The target is a type II toxin-antitoxin system PemK/MazF family toxin from the Terrabacteria group.

Target sequence: MPRSTLSLRRDDVVLVSFPFSDLSGQKLRPALIVGRPLGDDVILAFITSRTAAAVAAAEHAFTPHDPEFTITGLRTASRVRLNKVATLHRSLIRRRLGHIGPRTKRAVDRALRYVFQL

Starting antibody Fv, numbered sequentially along each chain: VH: EVQLVESGGGLVKPGGSLRLSCAASGFTFSSSVMNWVRQAPGKGLEWVGRIQLKVNDYPTDYAAPVKGRFTISRDDSKNTLYLQMNSLKSEDTAVYYCTTFVYPATSKDVLDYWGQGTLVTVSS VL: QSVLTQPPSVSGAPGQRVTISCTGSSSNIDDGNYFYWYQQLPGTAPKLIIYGNTKRPSGVPDRFSASKSGPSASLAITGLQAEDEADYYCQSILYNLDYDDVFGTGTKVTVL

This is the structural model for those sequences.
């Protein structure tokens, strides 16, 4: 795998090292970059495939039947909680899976505005 | 009406090379993530690798036993998936399937499609 | 060398219930992983029977059901029928650097 510098952008779907990754290095978590990368800092929200009863205004569901699902690089129905963001060092972002499309971006933006009261 | 047809299997000596093809029809190939899965005779299924879409710049992922030896590519204009196999070993002997999931927009269904498979035999 | 472990075989009489386990290590598989199940009839390609841990594609009978608990998944077949005699595989996706799909070791179901 080439070790090129990742060109990280808002709306990228990435795999990040989770805080309890063991020495095997085999467990990462998908996340959505939700802010402009500045220096070595990246603002992202974690993505989960856990079952949920309903999608709240602070969340977005990635559903496989959505035409924009495949370009995310996600393989399963997933959701992102826009109220559960973190700032991480860019070295913790291990690879890019894909990106969100324009309709998904508008839905995520709506959830971010809700969360931050903008 | 969806079809996936693998070809290019055959007998090859260890250290040799072989290129498999998978001709696709009946669905939008260029919008589908494509996979190779193999099954050694009398054994279980083993994922080989995948290739994503042009809009993602064709990312590929490989299982550890084949990484560095196998290369997946696709030609969306020909609706064809390829597997280039180099430095073949006896443990690569298997039926090779191409496969994909399709998510119909008009239902909540998930459909999987598999080819019939093509046999690769690596033997001295 | 991540492996999802399944029993090599299970058997049951017609009408009975059989279950098939699928277990990975907790470092590779946890409650965030997504499981698929496939049926492979003799001499045929596999066919998806469960996705999303518990959901059935159209045309799969409701006597097939599945569940997940942490790093373990289970497929159940109730009302066992002769046509259910097949090999069954679980599959999951690992969020590792290789972004692996991993199949289970496979289980042969025999109808007595």
């Amino acid at each position: 795998m080439p070790r090129s510098t990742l060109s990280l952008r808002r709306d990228d779907v990435v795999l990040v090292s989770f805080p309890f990754s063991d020495l095997s290095g085999q467990k990462l978590r998908p996340a959505l970059i939700v802010g402009r990368p500045l220096g070595d800092d990246v603002i992202l929200a974690f993505i989960t495939s856990r079952t949920a009863a309903a999608v709240a205004a602070a969340e977005h569901a990635f559903t496989p039947h959505d035409p924009e699902f495949t370009i995310t690089g996600l393989r399963t129905a997933s959701r992102v909680r826009l109220n559960k963001v973190a700032t991480l060092h860019r070295s913790l972002i291990r690879r890019r899976l894909g990106h969100i499309g324009p309709r998904t971006k508008r839905a995520v933006d709506r959830a971010l505005r809700y969360v931050f009261q903008l | 009406e969806v079809q996936l047809v693998e070809s290019g299997g055959g007998l090859v000596k260890p250290g040799g090379s072989l290129r498999l093809s998978c001709a696709a029809s009946g669905f939008t190939f260029s919008s589908s993530v494509m996979n190779w899965v193999r099954q050694a005779p009398g054994k279980g299924l083993e994922w080989v690798g995948r290739i994503q879409l042009k809009v993602n710049d064709y990312p590929t992922d490989y299982a550890a036993p084949v990484k560095g030896r196998f290369t997946i590519s696709r030609d969306d204009s020909k609706n064809t998936l390829y597997l280039q196999m180099n430095s073949l070993k006896s443990e690569d002997t298997a039926v090779y399937y191409c496969t994909t999931f399709v998510y119909p927009a008009t239902s909540k269904d998930v459909l999987d499609y598999w080819g019939q498979g093509t046999l690769v035999t690596v033997s001295s | 060398q991540s492996v999802l472990t399944q029993p090599p075989s299970v058997s049951g009489a017609p009408g009975q219930r059989v279950t098939i386990s699928c277990t990975g290590s907790s470092s590779n598989i946890d409650d965030g992983n997504y499981f698929y199940w496939y049926q492979q009839l003799p001499g045929t390609a596999p066919k998806l029977i469960i996705y999303g841990n518990t959901k059935r594609p159209s045309g799969v009978p409701d006597r097939f059901s599945a569940s997940k608990s942490g790093p373990s998944a289970s497929l159940a077949i109730t009302g066992l029928q002769a046509e259910d005699e097949a090999d069954y595989y679980c599959q999951s996706i690992l969020y590792n650097l290789d972004y692996d799909d991993v199949f289970g070791t496979g289980t042969k179901v025999t109808v007595l």

Every structure and outcome here is a model's prediction, not a laboratory measurement.

The first candidate is heavy-chain K108→N + light-chain D31→Y. In the starting design, which serves as the reference, K108 in CDR-H3 hydrogen-bonds through its backbone to target H65, and D31 in CDR-L1 forms a salt bridge with target R50. The pair makes the predicted interaction neither stronger nor weaker, and is set aside. N108 only grazes H65, Y31 lies against target I47 and T48, and light-chain D30 loses its salt bridge to target K27. New packing may offset the lost polar contacts.

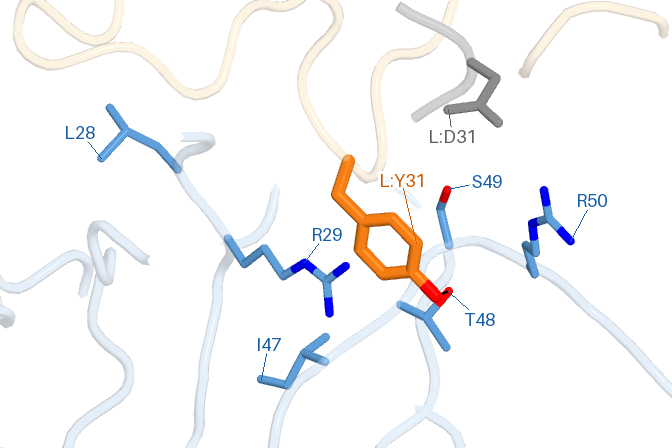
Light-chain D31→Y near target I47, T48 and R50, with the old side chain gray, the new one orange and target residues blue. Dashes in these pictures mark polar contacts in a single prediction; the description keeps to bonds found in a majority of the models.

Light-chain Y95→S replaces a CDR-L3 ring that rests on target L15 and P30. This binder should, by prediction, bind far less avidly than the reference. No reliable pose emerges. Serine is probably too small and polar to cover that nonpolar patch.

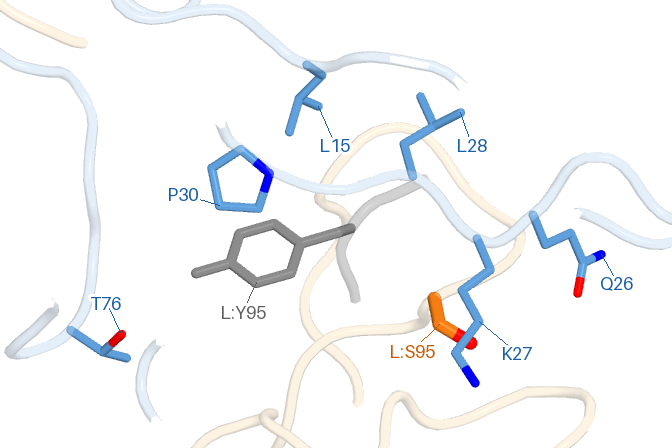
Light-chain Y95→S, overlaid on the reference pose, near target L15 and P30.

Next comes light-chain Y36→F + Y99→W. Y36 hydrogen-bonds to the backbone of target R75. Y99, in CDR-L3, bonds to the backbone of target G73 and packs against target R75 and L97. With both in place, the modelled binder plausibly binds worse. F36 has no lasting contact, while W99 keeps the packing and adds target L15 but misses G73. The light chain also loses two links, from D30 to target K27 and from its L97 backbone to target R95. Removing two hydroxyls may be the cost, though neither can be blamed alone.

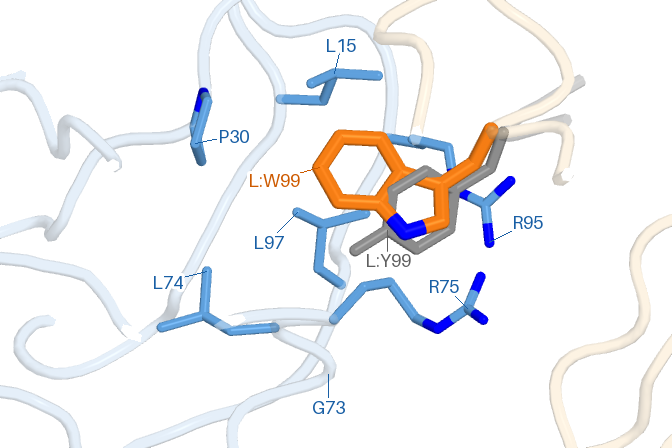
Light-chain Y99→W among target L15, G73, R75 and L97.

Light-chain Y95→N returns to the ring covering target L15 and P30. Relative to the reference, it makes the predicted interaction much weaker. Again the binder cannot be placed with confidence. Asparagine is larger than serine, but its polar amide is likely a poor substitute for a broad aromatic face.

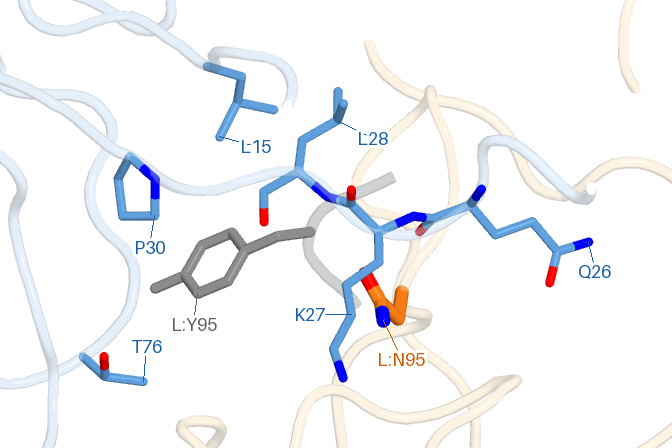
Light-chain Y95→N, overlaid on the reference pose, near target L15 and P30.

Heavy-chain Y103→L alters a CDR-H3 residue that leans on target P64 and H65. This binder is expected to bind less avidly than the reference. L103 keeps no stable contact, although neighboring P104 now meets target H65. Hydrophobicity alone seems insufficient, perhaps because proline and histidine rings pair best with another ring.

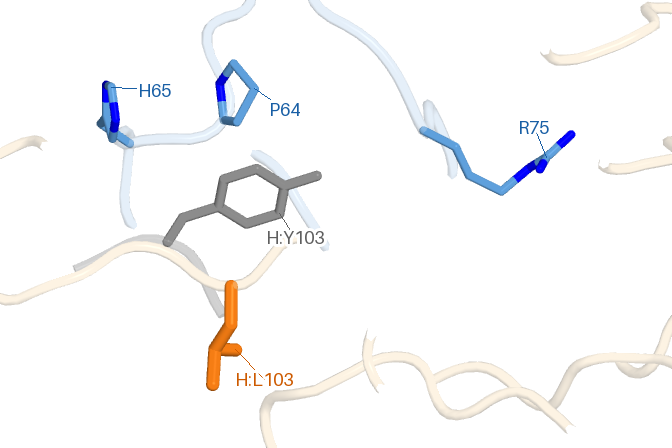
Heavy-chain Y103→L beside target P64 and H65.

Heavy-chain K108→G + light-chain Y99→S changes the residue whose backbone bonds to target H65 and the tyrosine that contacts target G73, R75 and L97. The prediction is that this candidate binds far worse, and it yields no dependable pose. Serine gives up the ring's packing surface, and glycine may loosen CDR-H3, but the two effects cannot be separated.

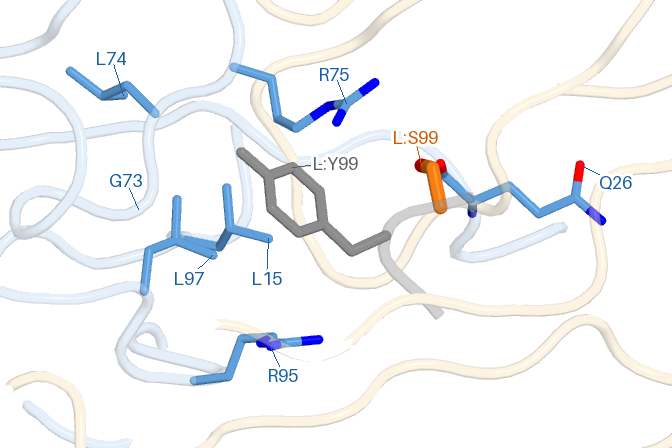
Light-chain Y99→S, overlaid on the reference pose, near target G73, R75 and L97.

In heavy-chain F101→L + light-chain Y95→F, the first residue has no regular target contact and the second covers target L15 and P30. Together they make the computed interaction much weaker, with no trustworthy pose. A ring remains at position 95, so lost bulk there is an unlikely explanation. The hydroxyl may matter, or F101 may support CDR-H3 from within; the contacts do not say.

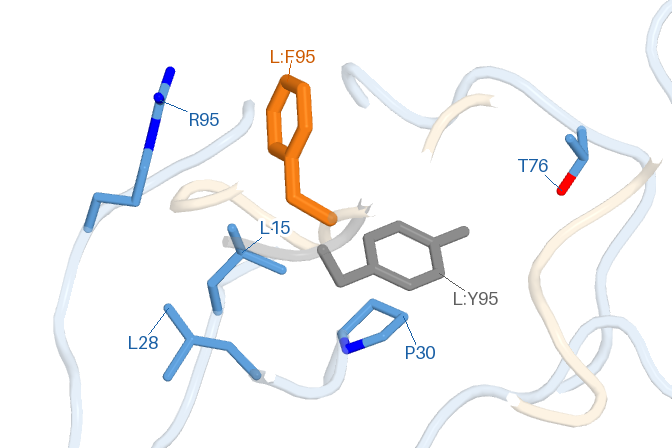
Light-chain Y95→F, overlaid on the reference pose, near target L15 and P30.

The next candidate is heavy-chain P104→S + light-chain Y34→D. P104 only brushes target H65, and Y34 in CDR-L1 packs against target T76. This binder is predicted to bind more avidly, and it becomes the reference. D34 still touches T76 and now hydrogen-bonds to it, as suits a carboxylate facing a hydroxyl. S104 remains marginal, and heavy-chain S107 loses its backbone bond to target H65. The new bond is a plausible source of the gain, but releasing the proline's constraint could also contribute.

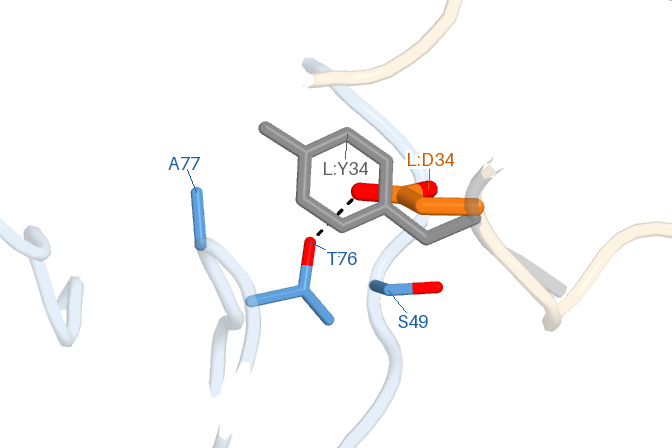
Light-chain Y34→D beside target S49, T76 and A77.

Light-chain Y99→D puts an acid in place of the ring that bonds to target G73 and lies on target R75 and L97. In the model, this binder binds far worse than the reference and finds no convincing pose. A negative charge might look attractive beside arginine, but the site apparently needs a flat surface spanning the arginine and leucine side chains.

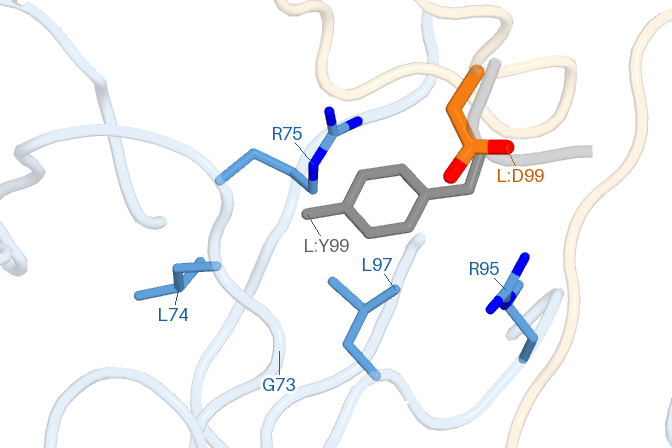
Light-chain Y99→D near target G73, R75 and L97.

Heavy-chain N35→G + light-chain Y95→W follows. N35 in CDR-H1 scarcely reaches target R75, while Y95 packs on target L15 and P30 and shares a backbone hydrogen bond with target L28. Relative to the reference, the pair weakens the predicted interaction. W95 packs against all three of its target neighbors but lacks the backbone bond, and G35 makes no steady contact. The larger ring may shift the loop, or glycine may leave a gap in the binder.

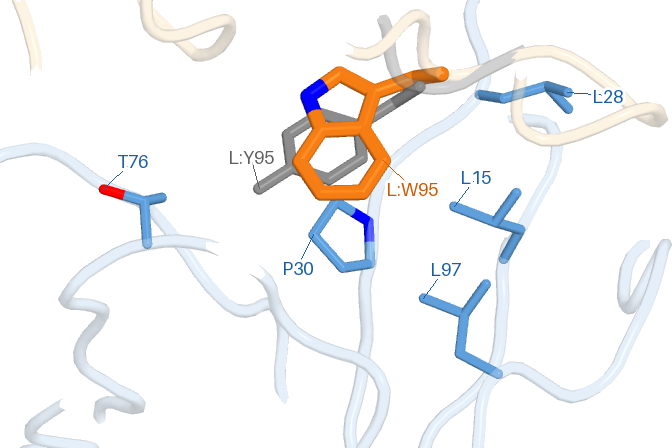
Light-chain Y95→W against target L15, L28 and P30.

Heavy-chain Y103→T revisits the ring on target P64 and H65. The resulting binder should bind less avidly than the reference, as modelled. T103 hardly reaches either residue, and heavy-chain D109 loses its backbone bond to target H65. With leucine also falling short, tyrosine's reach and flat shape seem to matter more than simply having a hydroxyl.

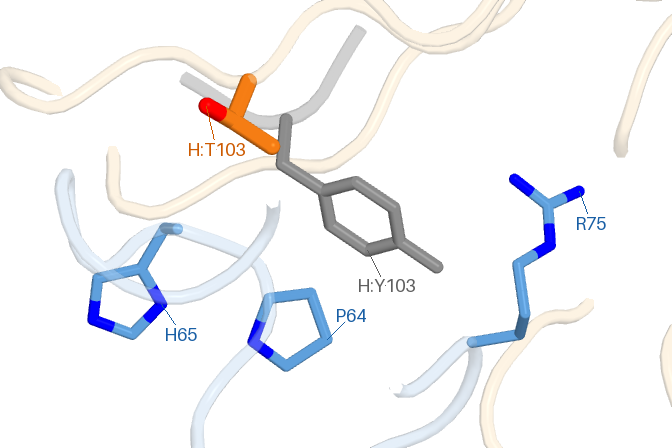
Heavy-chain Y103→T beside target P64 and H65.

Heavy-chain N56→T + light-chain S26→G changes two hydrogen-bonding residues. N56 in CDR-H2 bonds to the backbone of target I71, and the backbone of S26 in CDR-L1 bonds to target K27. This candidate is predicted to bind worse. T56 merely packs against I71, and G26 no longer holds the target. Threonine may lack the amide's reach and glycine may make its loop too mobile, so either could be responsible.

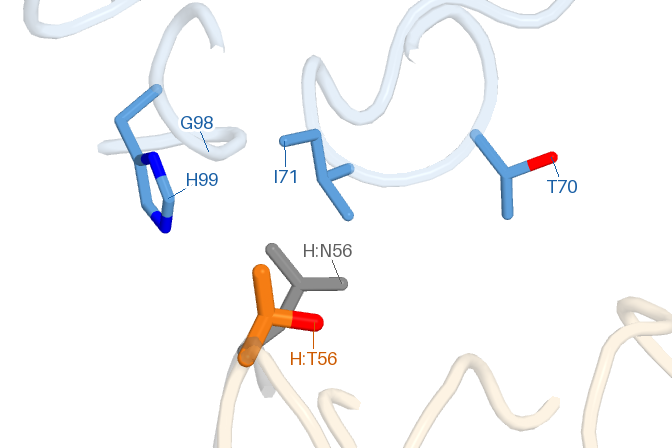
Heavy-chain N56→T near target T70, I71 and H99.

Light-chain D34→T + Y99→F alters the aspartate bonded to target T76 and the tyrosine contacting target G73, R75 and L97. The computed interaction is neither stronger nor weaker, so the reference stays. Both side-chain hydrogen bonds disappear, but the packing survives and F99 adds target R95. Light-chain Y95 trades its bond with target L28 for a bond to the backbone of target R75 and packing on target R75 and L97. Backbone bonds from light-chain S26 and L97 are lost. Compensation seems likely, and the ring at 99 appears more important than its hydroxyl.

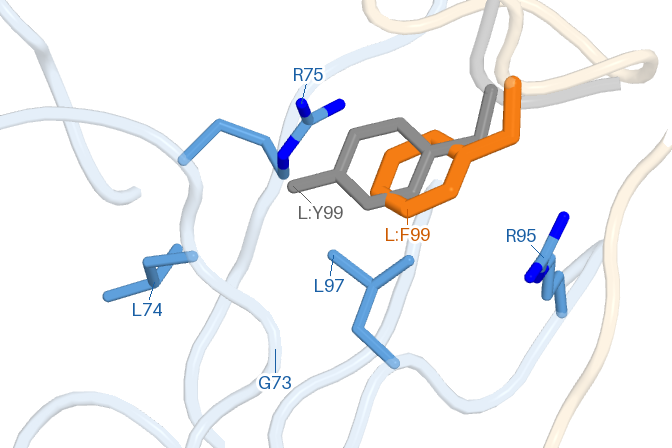
Light-chain Y99→F among target G73, R75, R95 and L97.

Next is light-chain G32→Q + L97→E. G32 in CDR-L1 offers only a backbone bond to target S49. L97 in CDR-L3 packs against target L28 and R94, and its backbone bonds to target R95. This binder is expected to bind more avidly, and it takes over as the reference. Q32 keeps the backbone bond, adds hydrogen bonds to target T48 and the S49 backbone, and packs against target R29, T48 and R50. E97 gives up L28 but adds a salt bridge to R94. Both suit this polar, basic surface, and either or both may account for the gain.

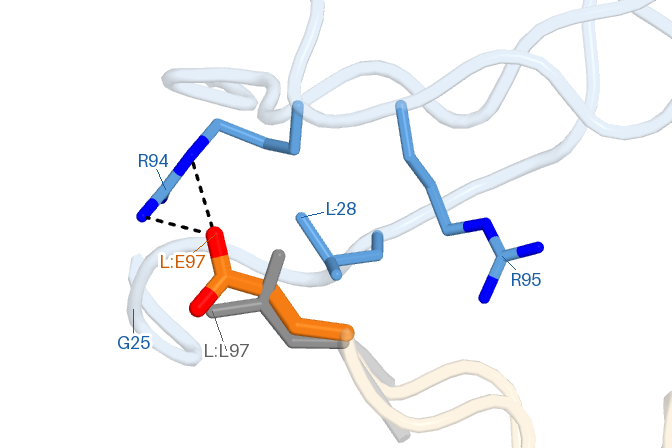
Light-chain L97→E near target L28, R94 and R95.

Light-chain I93→F enlarges a CDR-L3 residue that packs against target R75. With it in place, the modelled binder plausibly binds better, and this candidate is the new reference. F93 touches both R75 and target T76. As the only replacement, it earns the credit, probably because the ring fills more space and offers arginine an aromatic face.

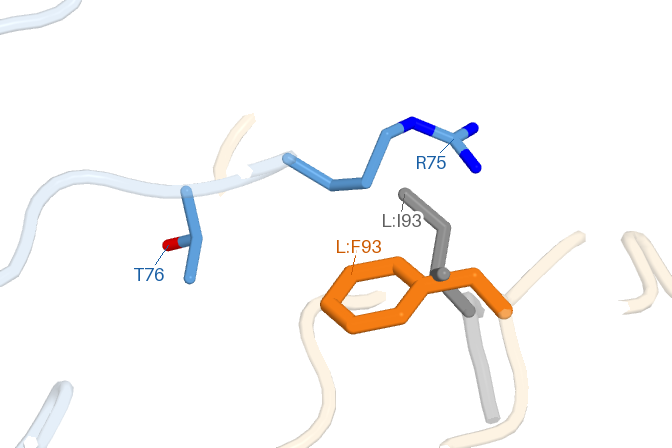
Light-chain I93→F against target R75 and T76.

Light-chain D30→S + Y36→F changes the aspartate that forms salt bridges with target K27 and R29, and the tyrosine bonded to the backbone of target R75. Relative to the reference, predicted strength is about unchanged, and the pair is not kept. S30 loses contact, F36 just skims R75, and light-chain Q32 leaves target R29, while light-chain Y99 gains packing on target R95. The contacts do not fully explain this tolerance, though exposed salt bridges often contribute little.

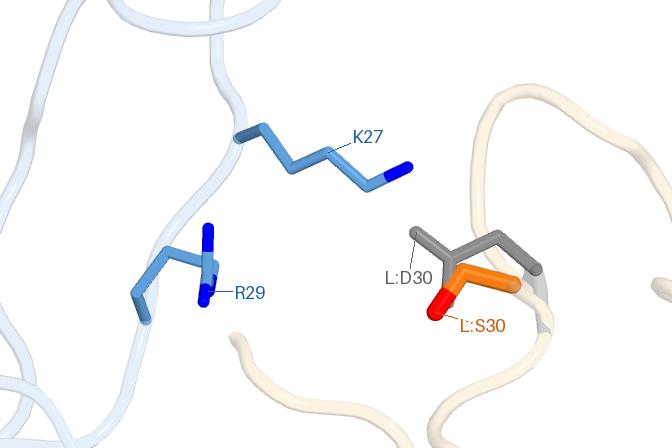
Light-chain D30→S near target K27 and R29.

In heavy-chain Q52→V + light-chain Y99→W, Q52 of CDR-H2 starts out bonded to the backbone of target L97, while Y99 contacts target G73, R75 and L97. This binder is predicted to bind about as avidly as the reference, which stays. V52 loses contact, but W99 bonds to G73 and packs against target L15, R75, R95 and L97. Heavy-chain K108 gains packing on target H65, and light-chain Y95 loses target L15. Tryptophan can evidently fit here, so the earlier setback with W99 may reflect its partner replacement or the different background.

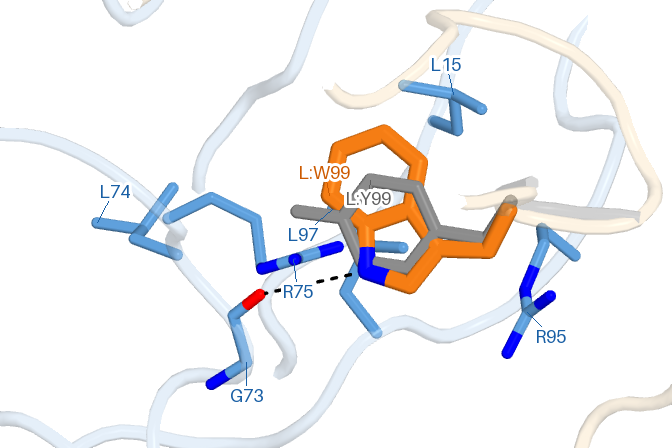
Light-chain Y99→W among target L15, G73, R75, R95 and L97.

The best design overall carries heavy-chain P104→S and light-chain G32→Q + Y34→D + I93→F + L97→E. It has a confidently modelled interface and is predicted to bind far better than the starting design.

Final sequence: VH: EVQLVESGGGLVKPGGSLRLSCAASGFTFSSSVMNWVRQAPGKGLEWVGRIQLKVNDYPTDYAAPVKGRFTISRDDSKNTLYLQMNSLKSEDTAVYYCTTFVYSATSKDVLDYWGQGTLVTVSS VL: QSVLTQPPSVSGAPGQRVTISCTGSSSNIDDQNDFYWYQQLPGTAPKLIIYGNTKRPSGVPDRFSASKSGPSASLAITGLQAEDEADYYCQSFLYNEDYDDVFGTGTKVTVL

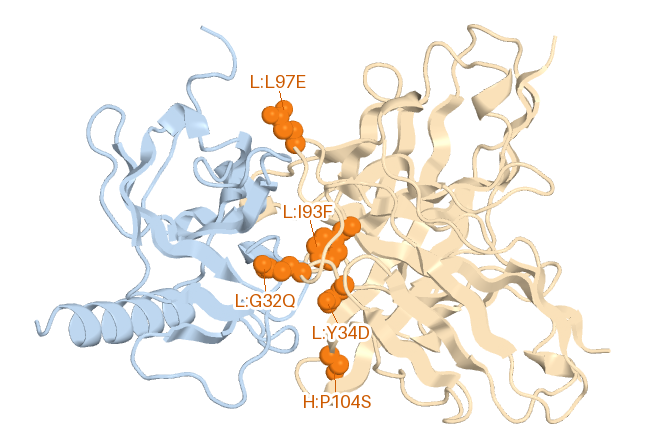
The final complex, with the target pale blue, the binder pale orange and the side chains that differ from the start as orange spheres.

For this target, the predictions favor an interface built on aromatic side chains. They favor tyrosine at light-chain 95 over target L15 and P30, an aromatic ring at light-chain 99 against target R75 and L97, phenylalanine at light-chain 93 against target R75 and T76, and tyrosine at heavy-chain 103 on target P64 and H65.

Around these rings, they favor polar partners: light-chain Q32 for target T48 and S49, D34 for target T76, and E97 for target R94. Each arrived in a pair, as did heavy-chain S104, so their individual worth is uncertain. Heavy-chain N56 and light-chain S26 seem worth keeping, while light-chain D30 and D31 appear more negotiable.

The predictions most clearly disfavor small polar residues at light-chain 95 and 99, even an acid next to target R75, and they also disfavor leucine or threonine at heavy-chain 103. On this basic surface, added negative charge looks useful only where it leaves the key rings in place.